Binder replacements on the surface of a PilZ domain-containing protein

The binder covered a patch of strands on its target, a PilZ domain-containing protein. Small aliphatic side chains, a tryptophan and a tyrosine gave this surface a largely nonpolar character, with accessible backbone groups and several arginines close by. All structures and effects described here came from a structure prediction model rather than from measurement, and real binding may differ.

Target sequence: MRMSCRAPCACLELDYVRDTLFGPVAQHAECQVQIAALSLQGRPALRLHIEPPLPGKVDRAHSVSFIWEGRSYRGVVRDHVKCGDGGLNLLLELQ

Starting binder: SNNFSEAEKEEIMDAWLEIVKAQMRQMSEKEIERWAAEIADSPRIARGVEKVAREVLAEQAAAQ

Predicted starting complex, target first:
């Protein structure tokens, strides 16, 4: 059941960073997302639902940034959950 | 991190509230009131969310 049925949907260009044995790797991908605001222990946070097909290794990302409606967003990934539809939910604490 | 200046915290809050506002514009008055209460779990968030909720409700009333 989607709790954020009122969430904005967007085709976003995501920039994300994941750690590897050889250091951080930055990646860029275009994907369809639903963006929902939430509060995480009194701090601004977002849930990004990324629709399949998922960008490569986005489930390994520790930070994400994007532009939505002319404003820049950056967040640290605090949790991730693979969805039954093949999508991915990322919990971002905004920076 | 936890070392943001007050100006940086204000910028983060403003950006987040733009998304909150966009979500509220998709909701009925009852849904806005319920959701605003649900996400307001600190004084700073509560003040921002209450302000945005009033703005959206005023927009909806003007559109009647």
């Amino acid at each position: 059941m989607r709790m954020s049925c009122r969430a904005p949907c967007a085709c976003l260009e995501l920039d994300y960073v994941r750690d590897t044995l050889f250091g951080p790797v930055a990646q860029h991908a275009e994907c369809q997302v639903q963006i929902a605001a939430l509060s995480l222990q009194g701090r601004p946070a977002l849930r990004l639902h990324i629709e399949p097909p998922l960008p490569g290794k986005v489930d390994r990302a520790h930070s994400v940034s994007f532009i939505w409606e002319g404003r820049s967003y950056r967040g640290v990934v605090r949790d991730h959950v693979k969805c039954g539809d093949g999508g991915l939910n990322l919990l971002l604490e905004l920076q | 991190s936890n070392n943001f200046s007050e100006a940086e915290k204000e910028e983060i809050m403003d950006a987040w509230l733009e998304i909150v506002k966009a979500q509220m514009r998709q909701m009925s008055e009852k849904e806005i009131e319920r959701w605003a209460a649900e996400i307001a779990d600190s004084p700073r968030i509560a003040r921002g969310v209450e302000k945005v909720a009033r703005e959206v409700l005023a927009e909806q009333a003007a559109a009647q």

The binder was a 64-residue miniprotein with three helices. Helix 1 made most of the contacts, laying I12, A15, W16, I19, A22 and Q23 against the target. Binder W35 in helix 2, D41 and S42 in the following loop, and I45 in helix 3 also met the surface. Each candidate was made from the best design so far, the current lead, and compared with it.

1. The combination M13H+I19T+M27D was predicted to impair binding severely. In the starting design, binder I19 sat among target I35, A37, L46, W68 and Y73, binder M13 rested on target P44, and binder M27 had no regular partner. The candidate could not be placed reliably on the target. Putting a smaller, polar threonine into a nonpolar cluster was a plausible cause, although the three replacements were not separated.

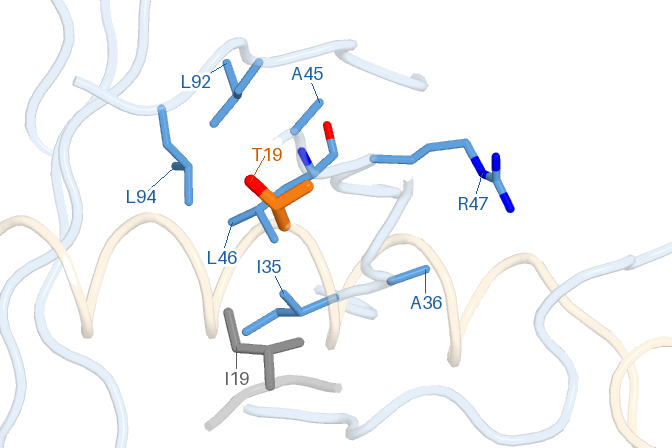
I19T overlaid on the earlier pose near target I35, L46 and L94, with the old side chain gray, the new one orange and target residues blue. In every panel, a dashed line is a polar contact in that particular model; the text follows the consensus of the predictions, so the two can differ.

2. A15L alone left predicted binding about the same. Like alanine, leucine at this helix 1 position lay against target R71 and Y73 and hydrogen-bonded to Y73 through its backbone. The larger side chain found no new partner, while binder Q23 lost contact with target P8. The replacement was not kept.

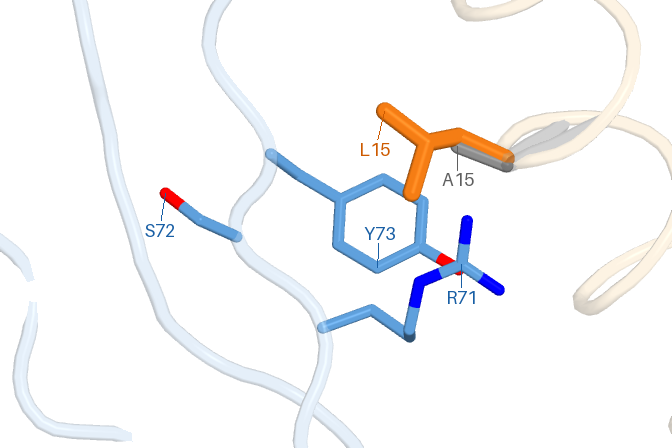
A15L beside target R71, S72 and Y73.

3. F4L+I19Y+D41P was predicted to impair binding greatly. Previously, binder F4 had touched target Q95, and binder D41 had hydrogen-bonded to target S39 and G42. No trustworthy arrangement emerged for the new complex. Tyrosine may have been too bulky for the pocket around binder I19, and proline could not supply aspartate's hydrogen bonds, but both explanations remained inferences.

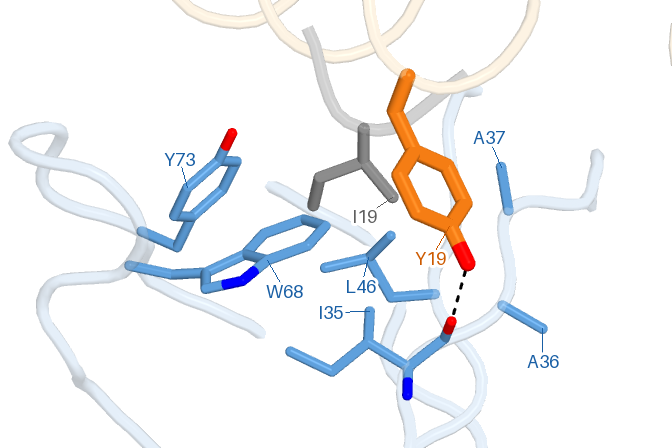
I19Y among target I35, A37, L46, W68 and Y73.

4. With A22G+Q26V+E31D, modelled binding was strongly impaired. Glycine removed the methyl group that binder A22 had placed against target W68. Binder positions 26 and 31 lost their faint contacts with target R6, and binder Q23 left target P8. Glycine also tends to destabilize helices, so the end of helix 1 may have lost both packing and order.

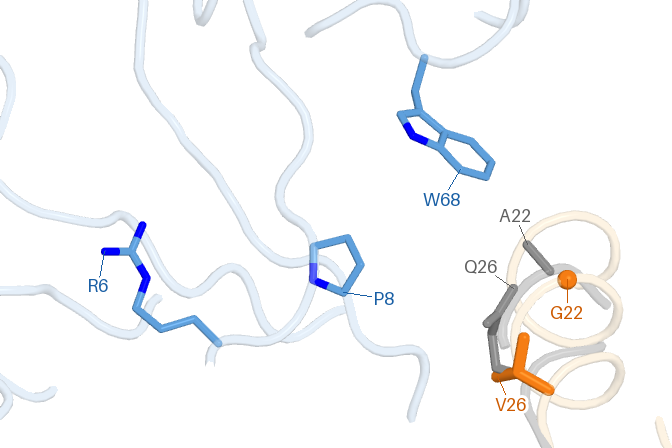
A22G and Q26V with target R6, P8 and W68.

5. I19M+A22F+M27Q was predicted to impair binding. Methionine at binder position 19 kept most of isoleucine's partners but lost target A37. Binder F22 reached target P8 as well as W68, and binder Q27 grazed target M1. The added reach brought no net benefit, perhaps because flexible methionine fitted the pocket less well or phenylalanine crowded its site.

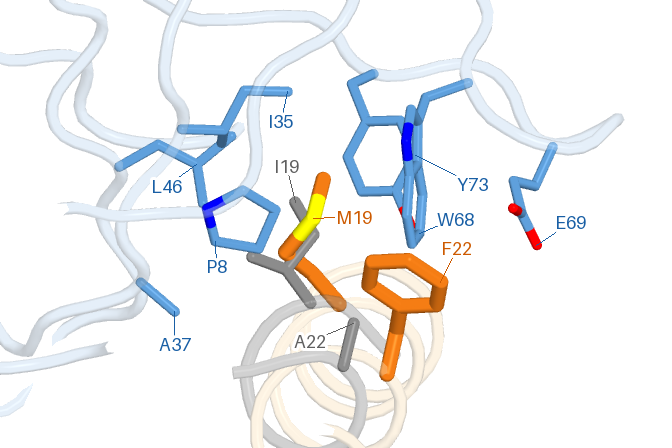
I19M and A22F near target P8, I35, A37, L46, W68 and Y73.

6. Predicted binding was essentially unchanged by E18Q+Q26I+M27L. Binder Q18 settled against target W68 and R71 and hydrogen-bonded to the backbone of target E69. Binder I26 engaged target R6 and A7, while binder L27 met target M1 and R6. These richer contacts did not explain the neutral outcome, and the starting design remained the current lead.

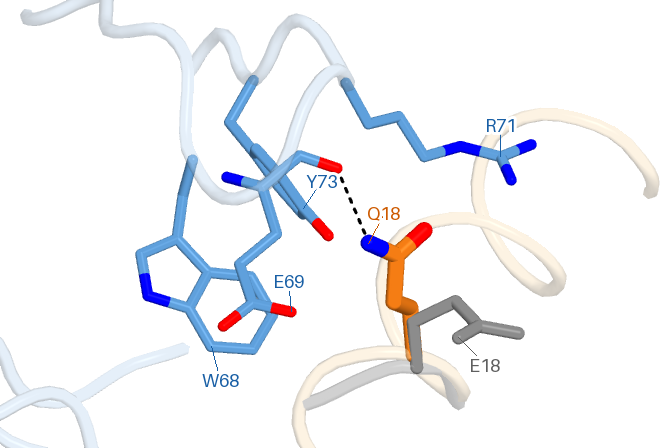
E18Q with target W68, E69, R71 and Y73.

7. The single replacement Q26M was predicted to improve binding. At the end of binder helix 1, glutamine had only brushed target R6, whereas methionine lay along target R6, A7 and P8. Its long, flexible, nonpolar side chain probably suited a loop offering an alanine, a proline and the aliphatic stem of an arginine. This candidate became the current lead.

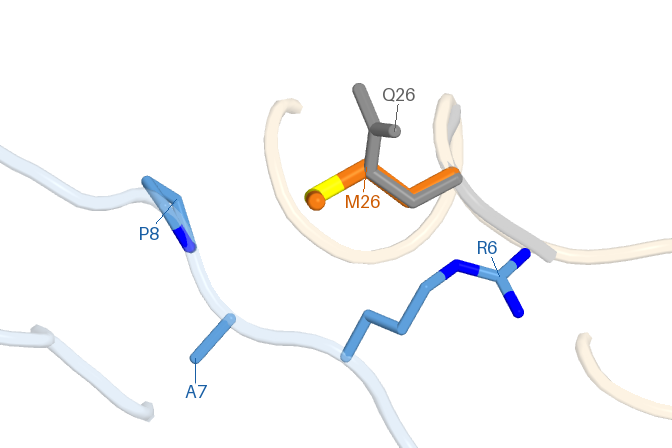
Q26M beside target R6, A7 and P8.

8. W16Y+A37K+I39L impaired binding in the prediction. Binder W16 had hydrogen-bonded to the backbones of target L38 and A45; tyrosine kept the same packing partners but only the bond to L38. In binder helix 2, K37 made no lasting contact and L39 met target L38. Binder I45 also gained target P44. The lost bond may have mattered, but its effect could not be separated from the helix 2 replacements.

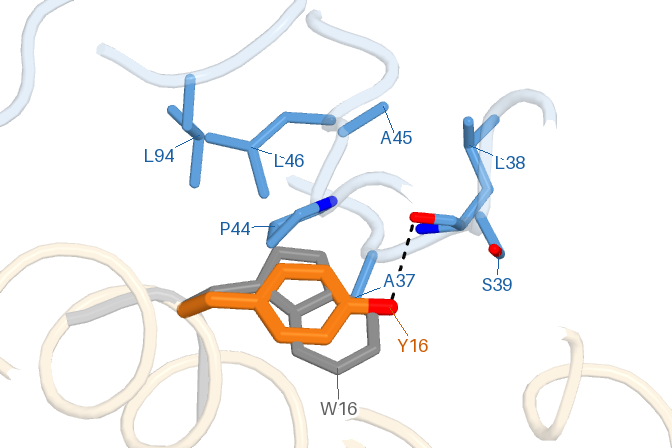
W16Y among target A37, L38, P44, A45 and L94.

9. F4Y made no appreciable difference to expected binding. The ring, in the binder's N-terminal loop, stayed against target Q95 and added a hydrogen bond to it. Such a bond at a chain end may gain little over bonding to water. The current lead kept F4.

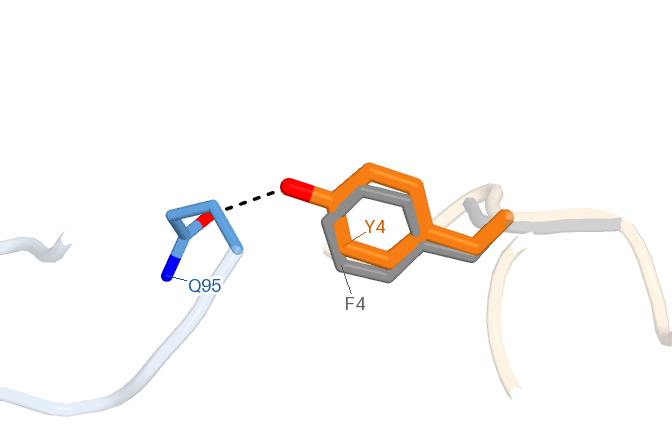
F4Y next to target Q95.

10. Together, A15L+W16Y+E18P were predicted to improve binding. Binder L15 retained target R71 and Y73, and binder P18 rested on R71 as glutamate had in the current lead. Binder Y16 lost target A45 but kept its bond to the backbone of target L38, while binder I45 gained target P44. These contacts offered no clear explanation. A15L had been neutral alone and W16Y had appeared in a losing combination, so proline or an interplay among the three may have adjusted how helix 1 sat. All three were carried forward with M26.

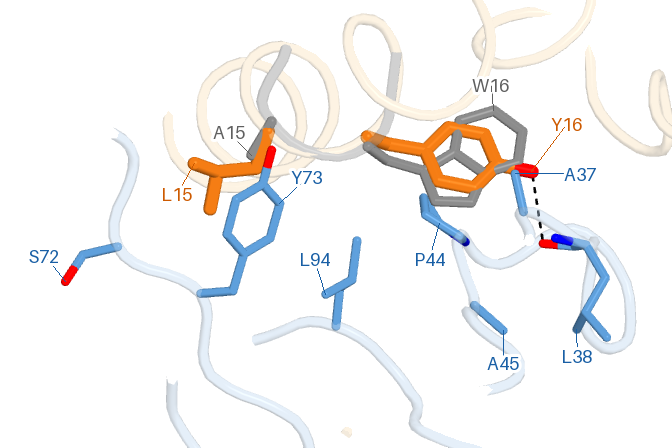
W16Y and A15L with target A37, L38, P44, Y73 and L94.

11. Binding was predicted to be impaired by P18N alone. Proline had nestled against target R71, whereas asparagine only skimmed target W68, R71 and Y73. A new hydrogen bond from binder Q23 to the backbone of target R6 did not compensate. This comparison isolated a preference for proline over asparagine, possibly reflecting its nonpolar ring or its influence on helix shape.

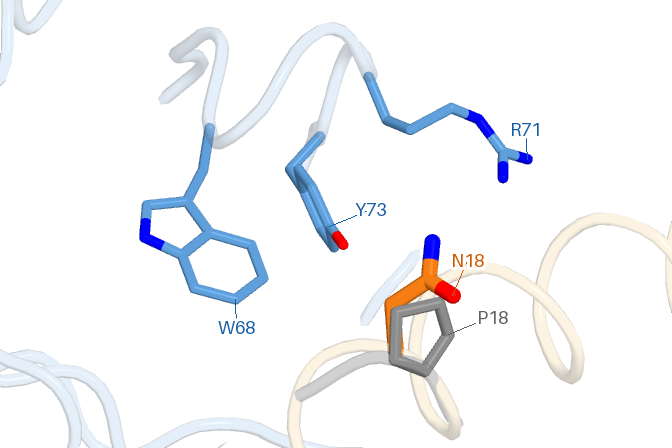
P18N near target W68, R71 and Y73.

12. F4V+L15R+I19M was predicted to impair binding sharply. Binder V4 let go of target Q95, binder M19 again missed target A37, and binder Y16 no longer packed against target L38. Binder R15 gained a hydrogen bond to the backbone of target Q95, but lost target R71 and approached the positive charge of target R74. Repulsion and poorer packing could both have contributed.

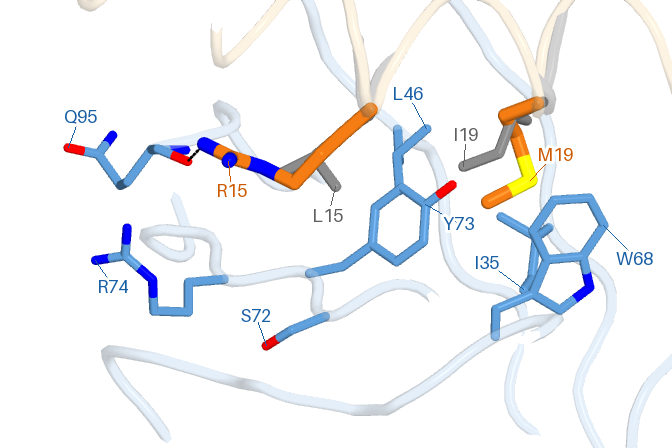
I19M and L15R with target I35, L46, W68, Y73, R74 and Q95.

13. A large impairment of binding was predicted for A22L+E31A+I45E. In the current lead, binder E31 formed a salt bridge with target R6, which alanine removed. Binder I45 had covered target G42, R43 and P44; glutamate instead hydrogen-bonded to target S39, and binder D41 lost its own bond to that serine. Binder L22 reached target P8 as binder Q23 lost it. The new contacts seemed to displace existing ones.

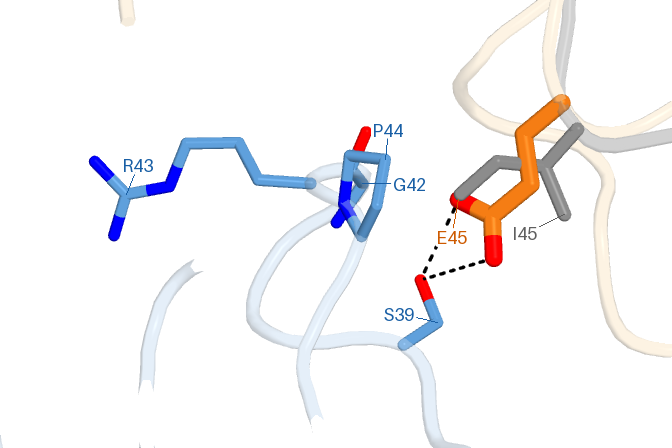
I45E beside target S39, G42, R43 and P44.

14. P18V+V20I+M26W greatly impaired computed binding. Binder V18 still touched target R71, and binder I20 made firmer contact with target A37. However, tryptophan at binder position 26 kept only target R6, giving up A7 and P8, and binder A22 parted from target W68. The rigid indole may have followed the loop less well than methionine, although losing proline could also have been costly.

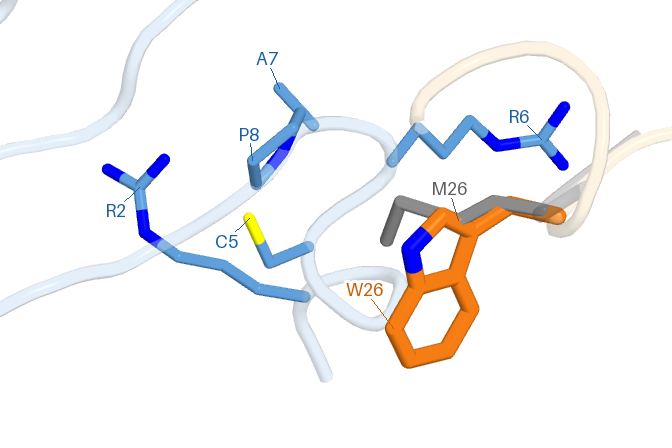
M26W near target R2, C5, R6, A7 and P8.

15. F4P+D14Y+Q23L was expected to impair binding severely. Binder Q23 had touched target P8 and A36 and hydrogen-bonded to the backbone of target A37, a bond that a leucine side chain cannot make. The other replacements removed the ring beside target Q95 and a negative charge near target R71. With no dependable model of the complex, the cause remained uncertain.

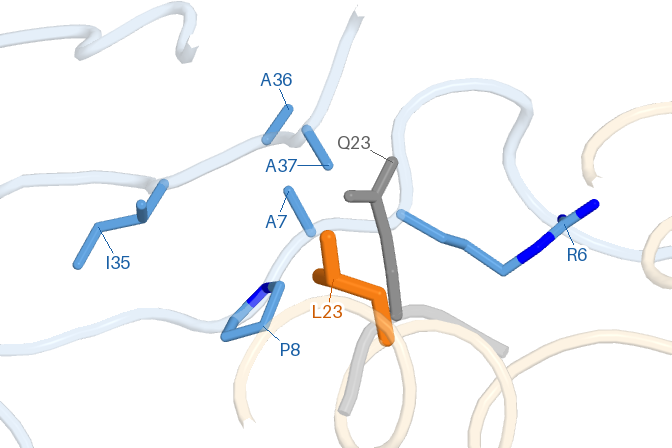
Q23L overlaid on the earlier pose near target P8, A36 and A37.

16. For L15F+P18D+D41S, the prediction was strongly impaired binding. Yet binder F15 added target S72, binder D18 formed a salt bridge with target R71, and binder S41 preserved the hydrogen bond to target S39. The contacts did not account for the result. Removing proline was one possible cause, consistent with P18N.

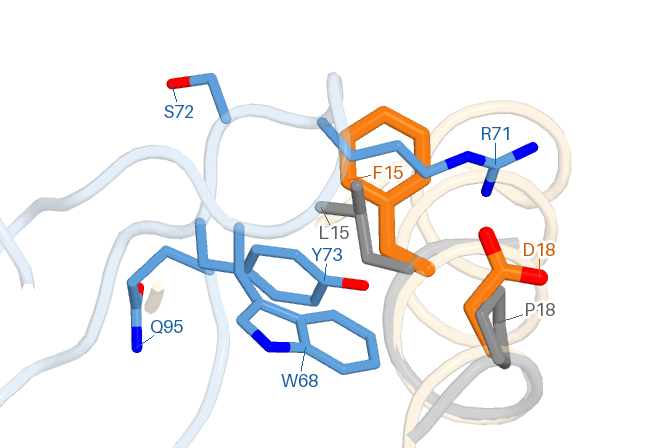
L15F and P18D with target W68, R71, S72 and Y73.

17. D14Y+I19L+D41E was predicted to impair binding heavily. Binder Y14 remained marginal to target R71, and binder E41 added hydrogen bonds to the backbones of target Q41 and G42. Leucine at binder position 19 lost target A37, just as methionine had. This suggested that the pocket favored isoleucine's branching close to the backbone, though position 19 was never changed alone.

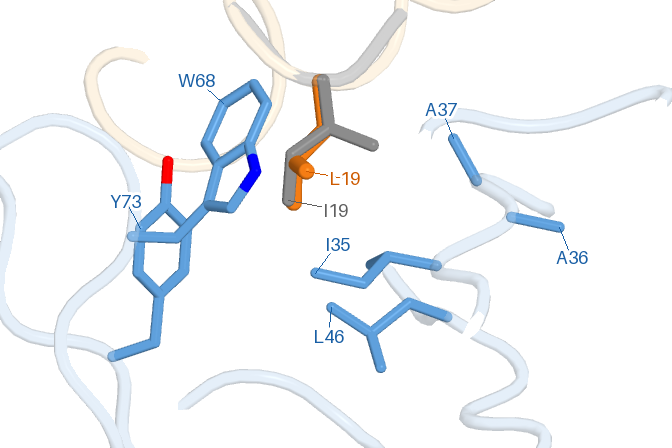
I19L among target I35, A37, L46, W68 and Y73.

18. Modelled binding was badly impaired by Y16R+Q23N+E31R. The binder's placement was too uncertain to read new contacts, but each replacement carried a chemical risk. Binder R16 brought charge to the nonpolar site formed by target A37, L38, P44 and L94. Binder N23 shortened the reach toward the target backbone, and binder R31 reversed the charge that had paired with target R6.

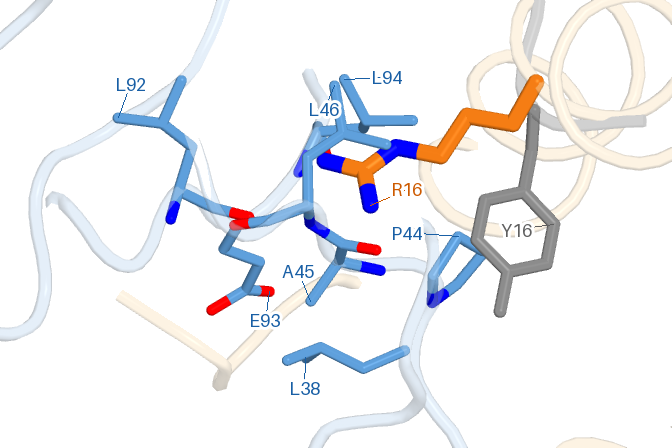
Y16R overlaid on the earlier pose near target L38, P44, A45 and L94.

19. L15F+Y16F+I45L was predicted to impair binding by a wide margin. Lacking a hydroxyl, binder F16 lost the hydrogen bond to the backbone of target L38, although it reached target L46. Binder L45 exchanged target R43 and P44 for S39, while binder F15 gained target S72 and binder M13 gained target P44. Extra packing apparently could not offset the losses, and phenylalanine at position 15 may itself have been unfavorable.

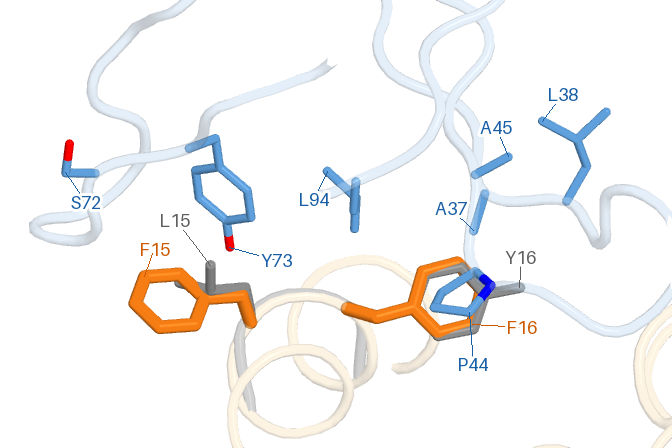
Y16F and L15F with target A37, L38, P44, S72, Y73 and L94.

The best design overall was candidate 10, carrying A15L+W16Y+E18P+Q26M relative to the start. These replacements were predicted to improve binding greatly, and the interface was modelled with confidence.

Final binder: SNNFSEAEKEEIMDLYLPIVKAQMRMMSEKEIERWAAEIADSPRIARGVEKVAREVLAEQAAAQ

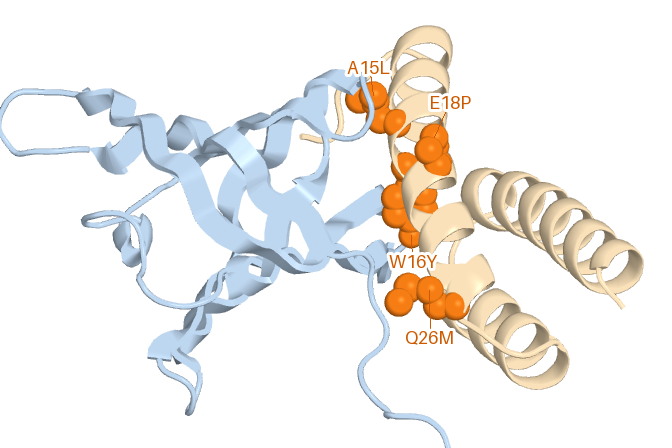
The final complex, with the target pale blue, the binder pale orange and the side chains that differ from the start as orange spheres.

For this target, the predictions favored a closely fitted, mostly nonpolar face on binder helix 1. At its center were isoleucine at position 19, among target I35, A37, L46, W68 and Y73, and an aromatic residue at 16 able to hydrogen-bond to the backbone of target L38. Binder Q23 supplied another bond to the target backbone, while binder I12, a small A22, and leucine or alanine at 15 completed the face. Single replacements gave the clearest support to two binder residues: methionine at 26, along target R6 to P8, and proline at 18, against target R71.

Around this core, the favored design kept binder E31 paired with target R6, binder D41 bonded to target S39, and binder I45 against target G42 to P44. The predictions disfavored candidates that replaced binder I19 or Q23, removed the hydrogen bond at 16, put arginine at 15, 16 or 31, or put glutamate at 45, although this evidence came from combined replacements. Added bulk and extra polar contacts often brought no predicted gain, particularly when existing contacts were lost.